# Side-chain changes in a nanobody designed against a RelE/ParE family toxin

The target is a type II toxin-antitoxin system RelE/ParE family toxin from Corynebacterium.

Target sequence: MAGGFMYRNQIRWYAPGGESDPVSKREFKALSKEGQGALGAKLKRLAKAEIGVQDLRHIRGELYEVRVQVGGNHYRAMLIQDSPVHYIIL

Starting nanobody, numbered sequentially along the chain: QVQLVESGGGLVQAGGSLRLSCAASRRTDSFGAMAWFRQAPGKEREFVAKIYTDDDSTTYGDSVKGRFTISRDKGKNTVYLQMDSLKPEDTAVYYCAAADQPFILLDESGYDYWGQGTQVTVSS

Modelled complex:
Amino acid sequence: MAGGFMYRNQIRWYAPGGESDPVSKREFKALSKEGQGALGAKLKRLAKAEIGVQDLRHIRGELYEVRVQVGGNHYRAMLIQDSPVHYIIL
Amino acid sequence: QVQLVESGGGLVQAGGSLRLSCAASRRTDSFGAMAWFRQAPGKEREFVAKIYTDDDSTTYGDSVKGRFTISRDKGKNTVYLQMDSLKPEDTAVYYCAAADQPFILLDESGYDYWGQGTQVTVSS
Repeated sequence: MAGGFMYRNQIRWYAPGGESDPVSKREFKALSKEGQGALGAKLKRLAKAEIGVQDLRHIRGELYEVRVQVGGNHYRAMLIQDSPVHYIIL
Repeated sequence: QVQLVESGGGLVQAGGSLRLSCAASRRTDSFGAMAWFRQAPGKEREFVAKIYTDDDSTTYGDSVKGRFTISRDKGKNTVYLQMDSLKPEDTAVYYCAAADQPFILLDESGYDYWGQGTQVTVSS
């Protein structure tokens, strides 16, 4: 049971005031169903540690970009790696 | 519109077992994940367990590991929480939750849909 857990990383919305409905969450939910699905699937793989920062575009320092393309549309999320197992979606 | 309805709560003595059910208004594999949370009086809502519907992998809160089991009937509308070796500290309202795209693991902001809750009371 304990050794069979599949999650290794935490992902959180950027919520500097502790708000329950952060802007980053609202922006994600405002994407098309296609965008939420594609970007969400990649974020899920990151959360499960099936991919890591080496599979993301490094911008600088702790800043990374998760990017997906579906058809002619591009969807992006910016992440800060707060620790080896912690990511914050901006 | 998505609806989640919990059932199976009640009063049980410490050391006992209880099985919670959550009936969803659509098939559980139409969500990316389903989860249980709980809230004891005067406390914040606490993650209990999660199941990913694509591979049925599970994650548990530290306080329930080894005692609770989340499961679902594949192709059906129901997710379960089997609770064994119950303690008075498990007394809480238990909530079912579901997410279309689940990538935030342990806090309630990662879930899109919520049930009304079912009370579990564990007496010593």

All structures and binding effects described here are computed predictions, not laboratory measurements.

1. The predicted result of Q101T with S109M is that binding deteriorates relative to the starting design, the initial baseline. In that design, the binder's CDR3 loop rests Q101 against target F28 and Q36, while S109 makes a backbone hydrogen bond to target K25. The variant cannot be placed reliably on the target, so neither change can be singled out.

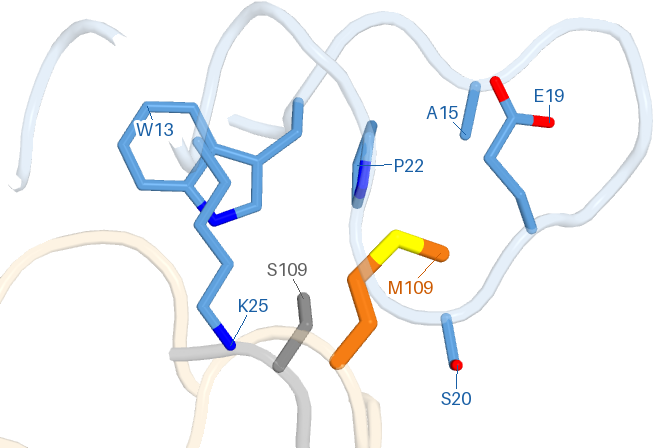
S109M near target S20, P22 and K25, with the old side chain in gray, the new one in orange and target residues in blue. Only one of the repeated predictions is pictured each time, with dashes for its possible hydrogen bonds; the description keeps to bonds found in a majority of the models.

2. I104A and E108R, compared with the baseline, produce tighter predicted binding. Alanine keeps the isoleucine's contacts with target strand residues I11, R12 and W13, and arginine brushes target G18 and S20 where glutamate had no steady partner. The pose also shifts. In CDR2, binder D54 gains a hydrogen bond to target Y7 and takes over the salt bridge to target K48 from binder D55, while binder Y52 leaves target K44 and K48. A smaller residue against the strand may permit this reseating. Both changes enter the baseline.

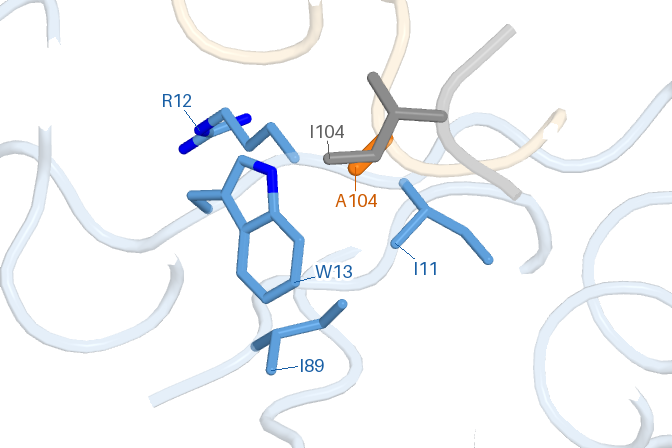
I104A beside target I11, R12, W13 and I89.

3. The variant carrying Y52R and Y111L is modelled as a far weaker binder than the baseline. Binder Y52 lies against target Y7 before the change, and binder Y111 makes a backbone hydrogen bond to target K25. Afterward, no dependable pose emerges. Arginine may be unwelcome near target K44 and K48, although the leucine could also disturb CDR3.

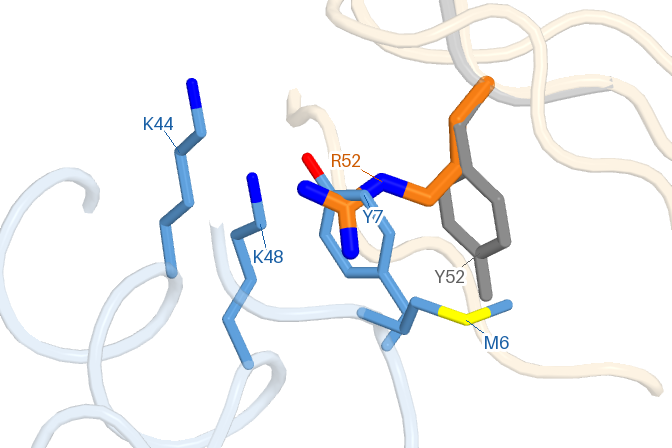
Y52R laid onto the baseline pose, with target M6, Y7, K44 and K48.

4. With Y52M, R108I, G110A and D112E, predicted affinity is severely compromised. The local contacts explain little: M52 still meets target Y7, A110 still grazes target W13 and K25, E112 keeps the salt bridges to target K25 and K29, and I108 gives up only marginal contacts. Elsewhere, however, binder F103, A104 and L106 part from target F28, W13 and Q10, respectively, which suggests that the combination unsettles CDR3.

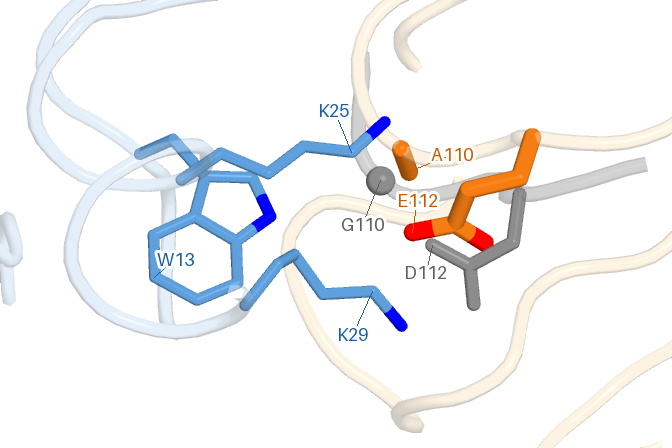
D112E and G110A with target W13, K25 and K29.

5. S57P, D100Y, S109G and D112N together are expected to impair binding greatly. In the baseline, binder D100 pairs with target K29, and binder D112 with target K25 and K29. Binder S109 sits against target S20 and P22, while S57 only skims target Y7. The variant has no reliable placement. Removing both acids from beside these helical lysines is a plausible cause, though proline and glycine may also alter the loops' shapes.

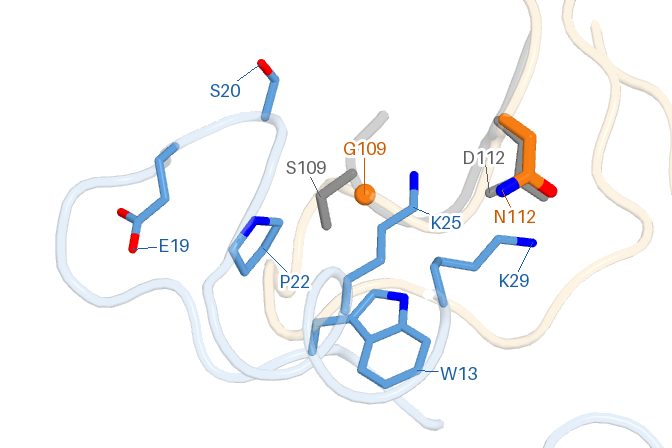
S109G and D112N overlaid on the baseline pose, near target S20, P22, K25 and K29.

6. Introduced together, Y52I, S57N, Q101L and L106R are a predicted improvement. I52 preserves the contact with target Y7, and N57 adds a hydrogen bond to the backbone of target G4. Nearby, binder D54 and D55 engage the same target loop more fully, with D55 bonding to the backbone of target M6. L101 extends from target F28 to G40 and K44, a helical surface that plausibly suits a nonpolar side chain. These gains apparently outweigh the loss of position 106's contacts with target Q10 and R12, and of binder F103's with target W13, F28 and G40. All four changes are carried forward.

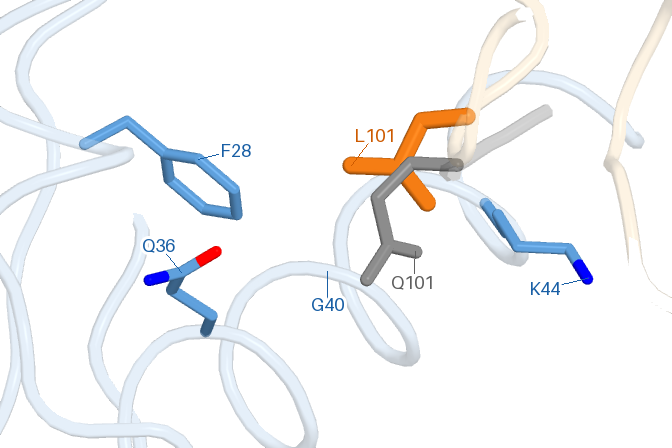
Q101L among target F28, Q36, G40 and K44.

7. For D55Q, R108F, Y111I and D112K, the prediction is that binding deteriorates sharply. Baseline D55 hydrogen-bonds along the backbone of target G4, F5 and M6, R108 grazes target S20, and Y111 has its backbone bond to target K25. The variant finds no convincing pose. D112K puts a positive charge where an acid paired with target K25 and K29, so repulsion is a reasonable suspect, alongside the loss of binder D55.

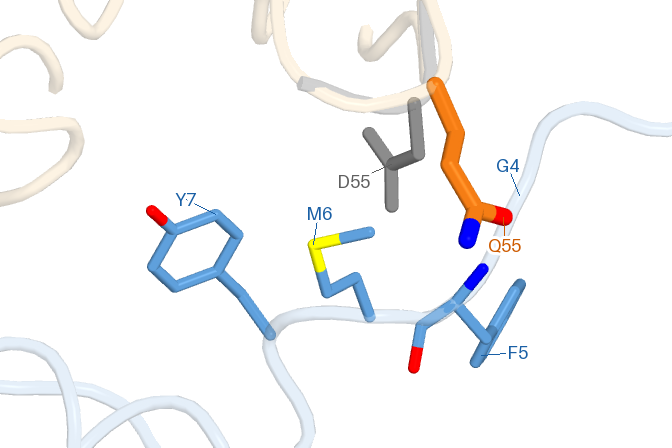
D55Q superimposed on the baseline pose, beside target G4, F5, M6 and Y7.

8. L101F with D112E produces tighter modelled binding than the baseline. Phenylalanine covers target F28, G40 and K44 as leucine did, and its flat ring may fit better over the helix where glycine leaves room. E112 lies along target K25 and K29 but retains a salt bridge only to K25. Binder F103 regains target W13 and loses target I89. The benefit cannot be divided between the two changes, and both are kept.

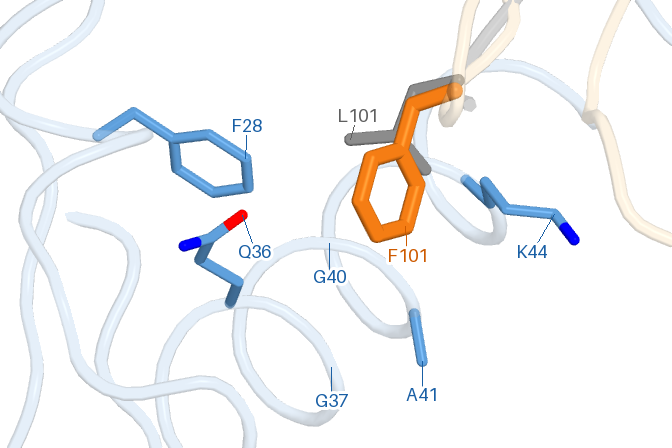
L101F with target F28, Q36, G40 and K44.

9. The D55F variant is predicted to be much the weaker binder. Aspartate nestles against target G4 and M6 and hydrogen-bonds to that loop's backbone, whereas phenylalanine makes no lasting contact. Binder F101 and F103 also lose target K44. This single change shows that position 55 influences contacts beyond CDR2. Exposed backbone probably calls for a compact hydrogen-bond acceptor, a role that a phenyl ring cannot fill.

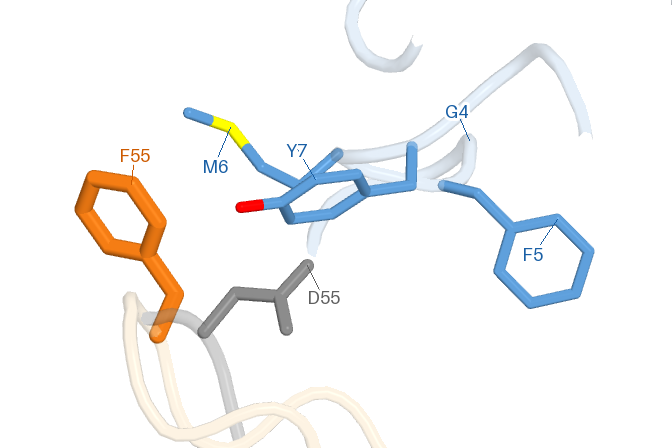
D55F beside target G4, F5, M6 and Y7.

10. Computed affinity for D54G with G110F is heavily compromised. Baseline D54 touches target M6, hydrogen-bonds to target Y7 and forms a salt bridge with target K48, while G110 lies just within reach of target W13 and K25. No trustworthy pose remains. Glycine removes the carboxylate linking two parts of the target, and phenylalanine may crowd its new site, so either could be responsible.

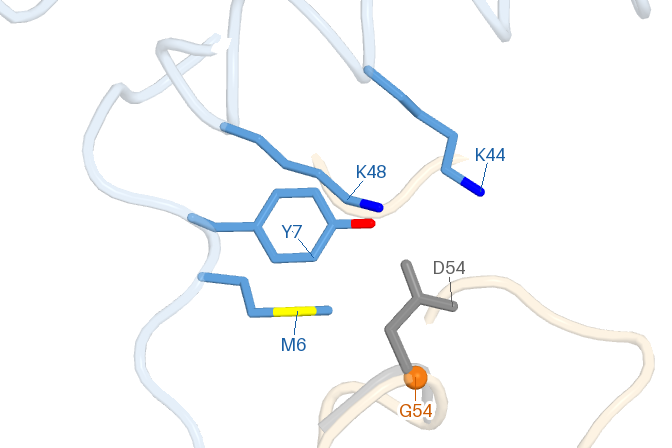
D54G laid onto the baseline pose, with target M6, Y7, K44 and K48.

11. F101N with S109D is expected to impair binding severely. The changes replace the ring lying on target F28, G40 and K44 with a small amide, and add a charge where serine fits against target S20 and P22. The variant's position on the target is uncertain. Lost nonpolar contact and repulsion from nearby target E19 are both possible explanations.

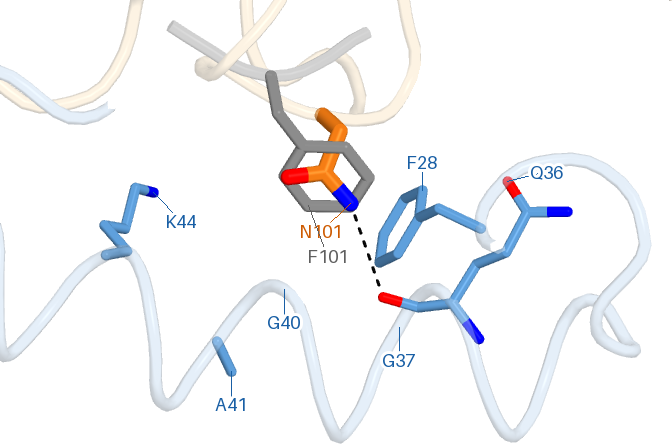
F101N among target F28, Q36, G40 and K44.

12. Introduced into the baseline, N57S and F101L are a large predicted setback. Serine loses asparagine's hydrogen bond to the backbone of target G4, and binder D55 loses its bond to target M6. Leucine keeps target F28 and G40 but no longer reaches K44. Because leucine served in variant 6 alongside N57, the asparagine may be an important support for CDR2, though this pair does not isolate it.

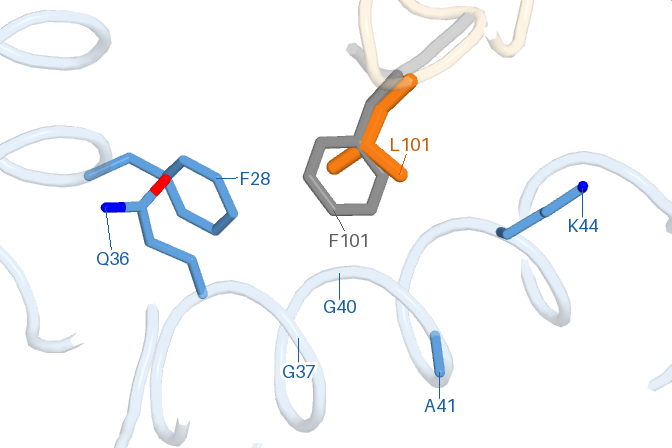
F101L near target F28, G40 and K44.

13. The modelled result of N57S with S109D is that binding deteriorates greatly. Binder N57 normally bonds to target G4, and S109 meets target S20, P22 and K25, but the variant yields no pose firm enough for comparison. Each change has already appeared in an unfavorable pair. Both variants containing S109D lack a reliable pose, which is consistent with an acid being poorly suited near target E19 and D21.

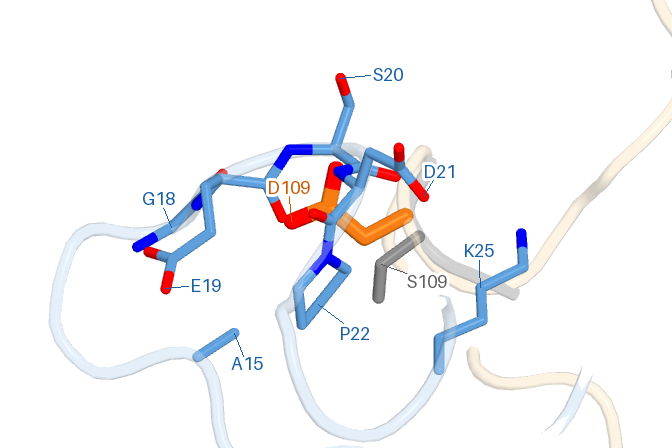
S109D overlaid on the baseline pose, near target E19, S20, D21, P22 and K25.

14. I52W and E112W produce far looser predicted binding than the baseline. There, I52 rests on target Y7, and E112 runs along target K25 and K29 with a salt bridge to the former. With two tryptophans, the binder has no well-defined placement. Position 52 has already accommodated tyrosine, so an aromatic ring as such is an unlikely cause; the greater bulk or the lost charge at 112 is more plausible.

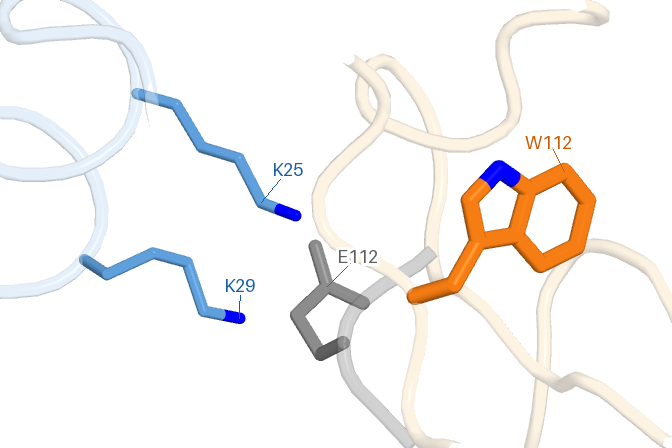
E112W superimposed on the baseline pose, with target K25 and K29.

15. The variant with D55S and R108I is computed to be the weaker binder. Serine still touches target M6 but loses aspartate's hydrogen bonds to the target backbone, whereas isoleucine contacts target S20 as arginine did. Binder F101 gains target Q36, but both it and binder F103 lose target K44. The resemblance to D55F points toward position 55, without clearing R108I.

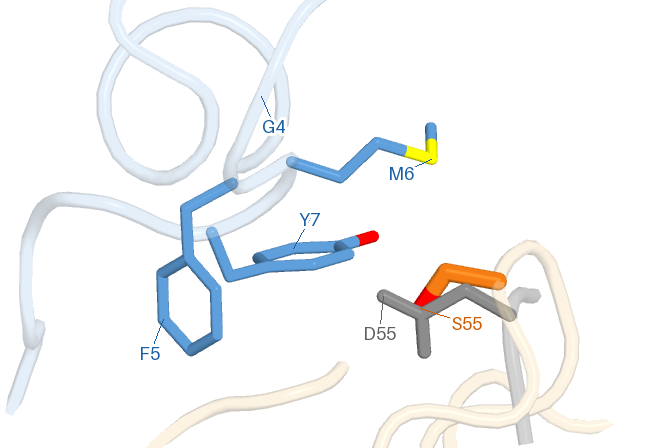
D55S beside target G4, F5, M6 and Y7.

16. With A104Y and S109F, expected affinity is badly compromised. In the baseline, A104 touches target R12 and shares a main-chain hydrogen bond with target I11, while S109 makes its backbone bond to target K25. The variant cannot be positioned with confidence. Such bonds require the chains to approach closely, and large rings at these sites may hold them apart.

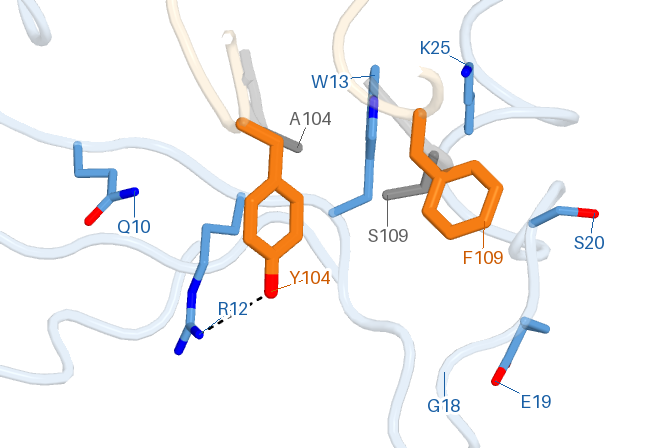
S109F and A104Y with target R12, W13, S20 and K25.

17. D107E is predicted to improve binding. The aspartate has no consistent target partner, whereas glutamate forms a salt bridge with R12 on the target strand. This is the only change and the charge stays the same, so the extra methylene group most likely supplies the reach needed to meet the arginine. E107 joins the baseline.

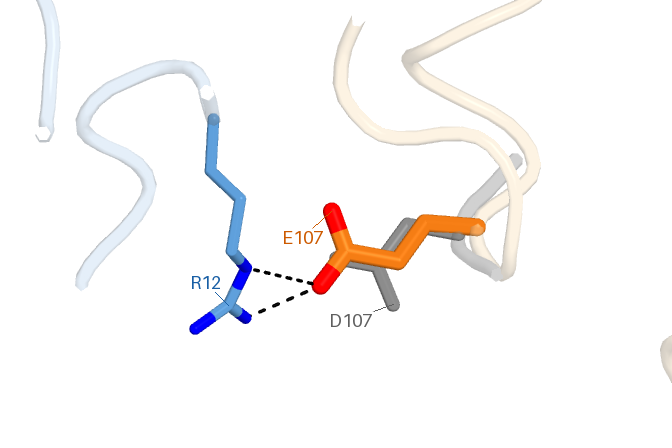
D107E with target R12.

18. Introduced together, D55G and D56E are a major setback for modelled binding. Glycine merely grazes target M6, without aspartate's hydrogen bonds, and E56 loses the faint contact that D56 had with target G3 and G4. Binder N57 loses its bond to target G4, binder D54 no longer rests against target Y7, and binder F101 leaves target K44. The spreading losses again suggest that D55 steadies its neighbors.

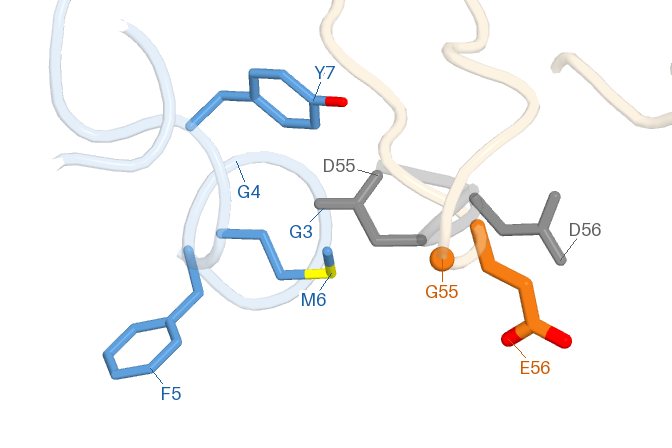
D55G and D56E near target G3, G4, M6 and Y7.

The best design overall is variant 17, which has a confidently modelled interface and is predicted to bind far better than the starting nanobody. It carries Y52I, S57N, Q101F, I104A, L106R, D107E, E108R and D112E.

Final sequence: QVQLVESGGGLVQAGGSLRLSCAASRRTDSFGAMAWFRQAPGKEREFVAKIITDDDNTTYGDSVKGRFTISRDKGKNTVYLQMDSLKPEDTAVYYCAAADFPFALRERSGYEYWGQGTQVTVSS

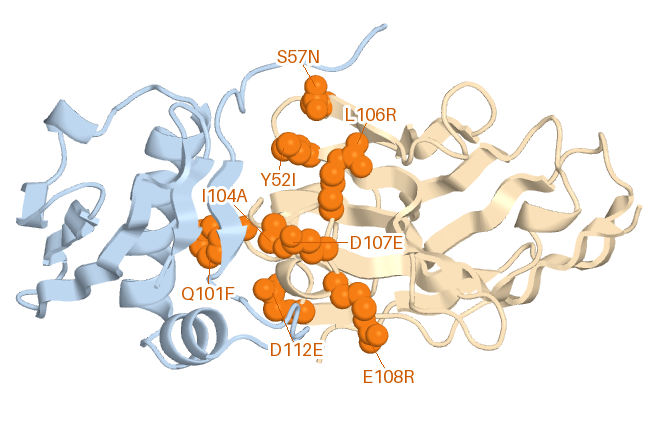
The final complex, with the target in pale blue, the binder in pale orange and side chains that differ from the start as orange spheres.

Against this target, the predictions favor a CDR2 that offers compact polar groups to the target's N-terminal loop. Binder D55 and N57 bond to the backbone at target G4 and M6, binder D54 links target Y7 with K44 and K48, and binder I52 rests on target Y7. Aspartate at 55 has the strongest support, since every variant replacing it fares worse, including one with no other change.

In CDR3, they favor an aromatic center flanked by acids. Binder F101 covers target F28, Q36, G40 and K44, while binder F103, never itself varied, meets target I11, W13, L43 and K44. Binder D100 and E112 pair with target K29 and K25, respectively, and position 107 benefits from the length of glutamate to reach target R12. Small residues, alanine at 104 and serine at 109, suit the sites of backbone hydrogen bonding.

The predictions disfavor removing the acids that face the target's lysines, placing large rings at binder positions 55, 104, 109 or 110, and putting an acid at 109. Apart from D55F and D107E, these lessons rest on combined changes, so they are less certain for any one position.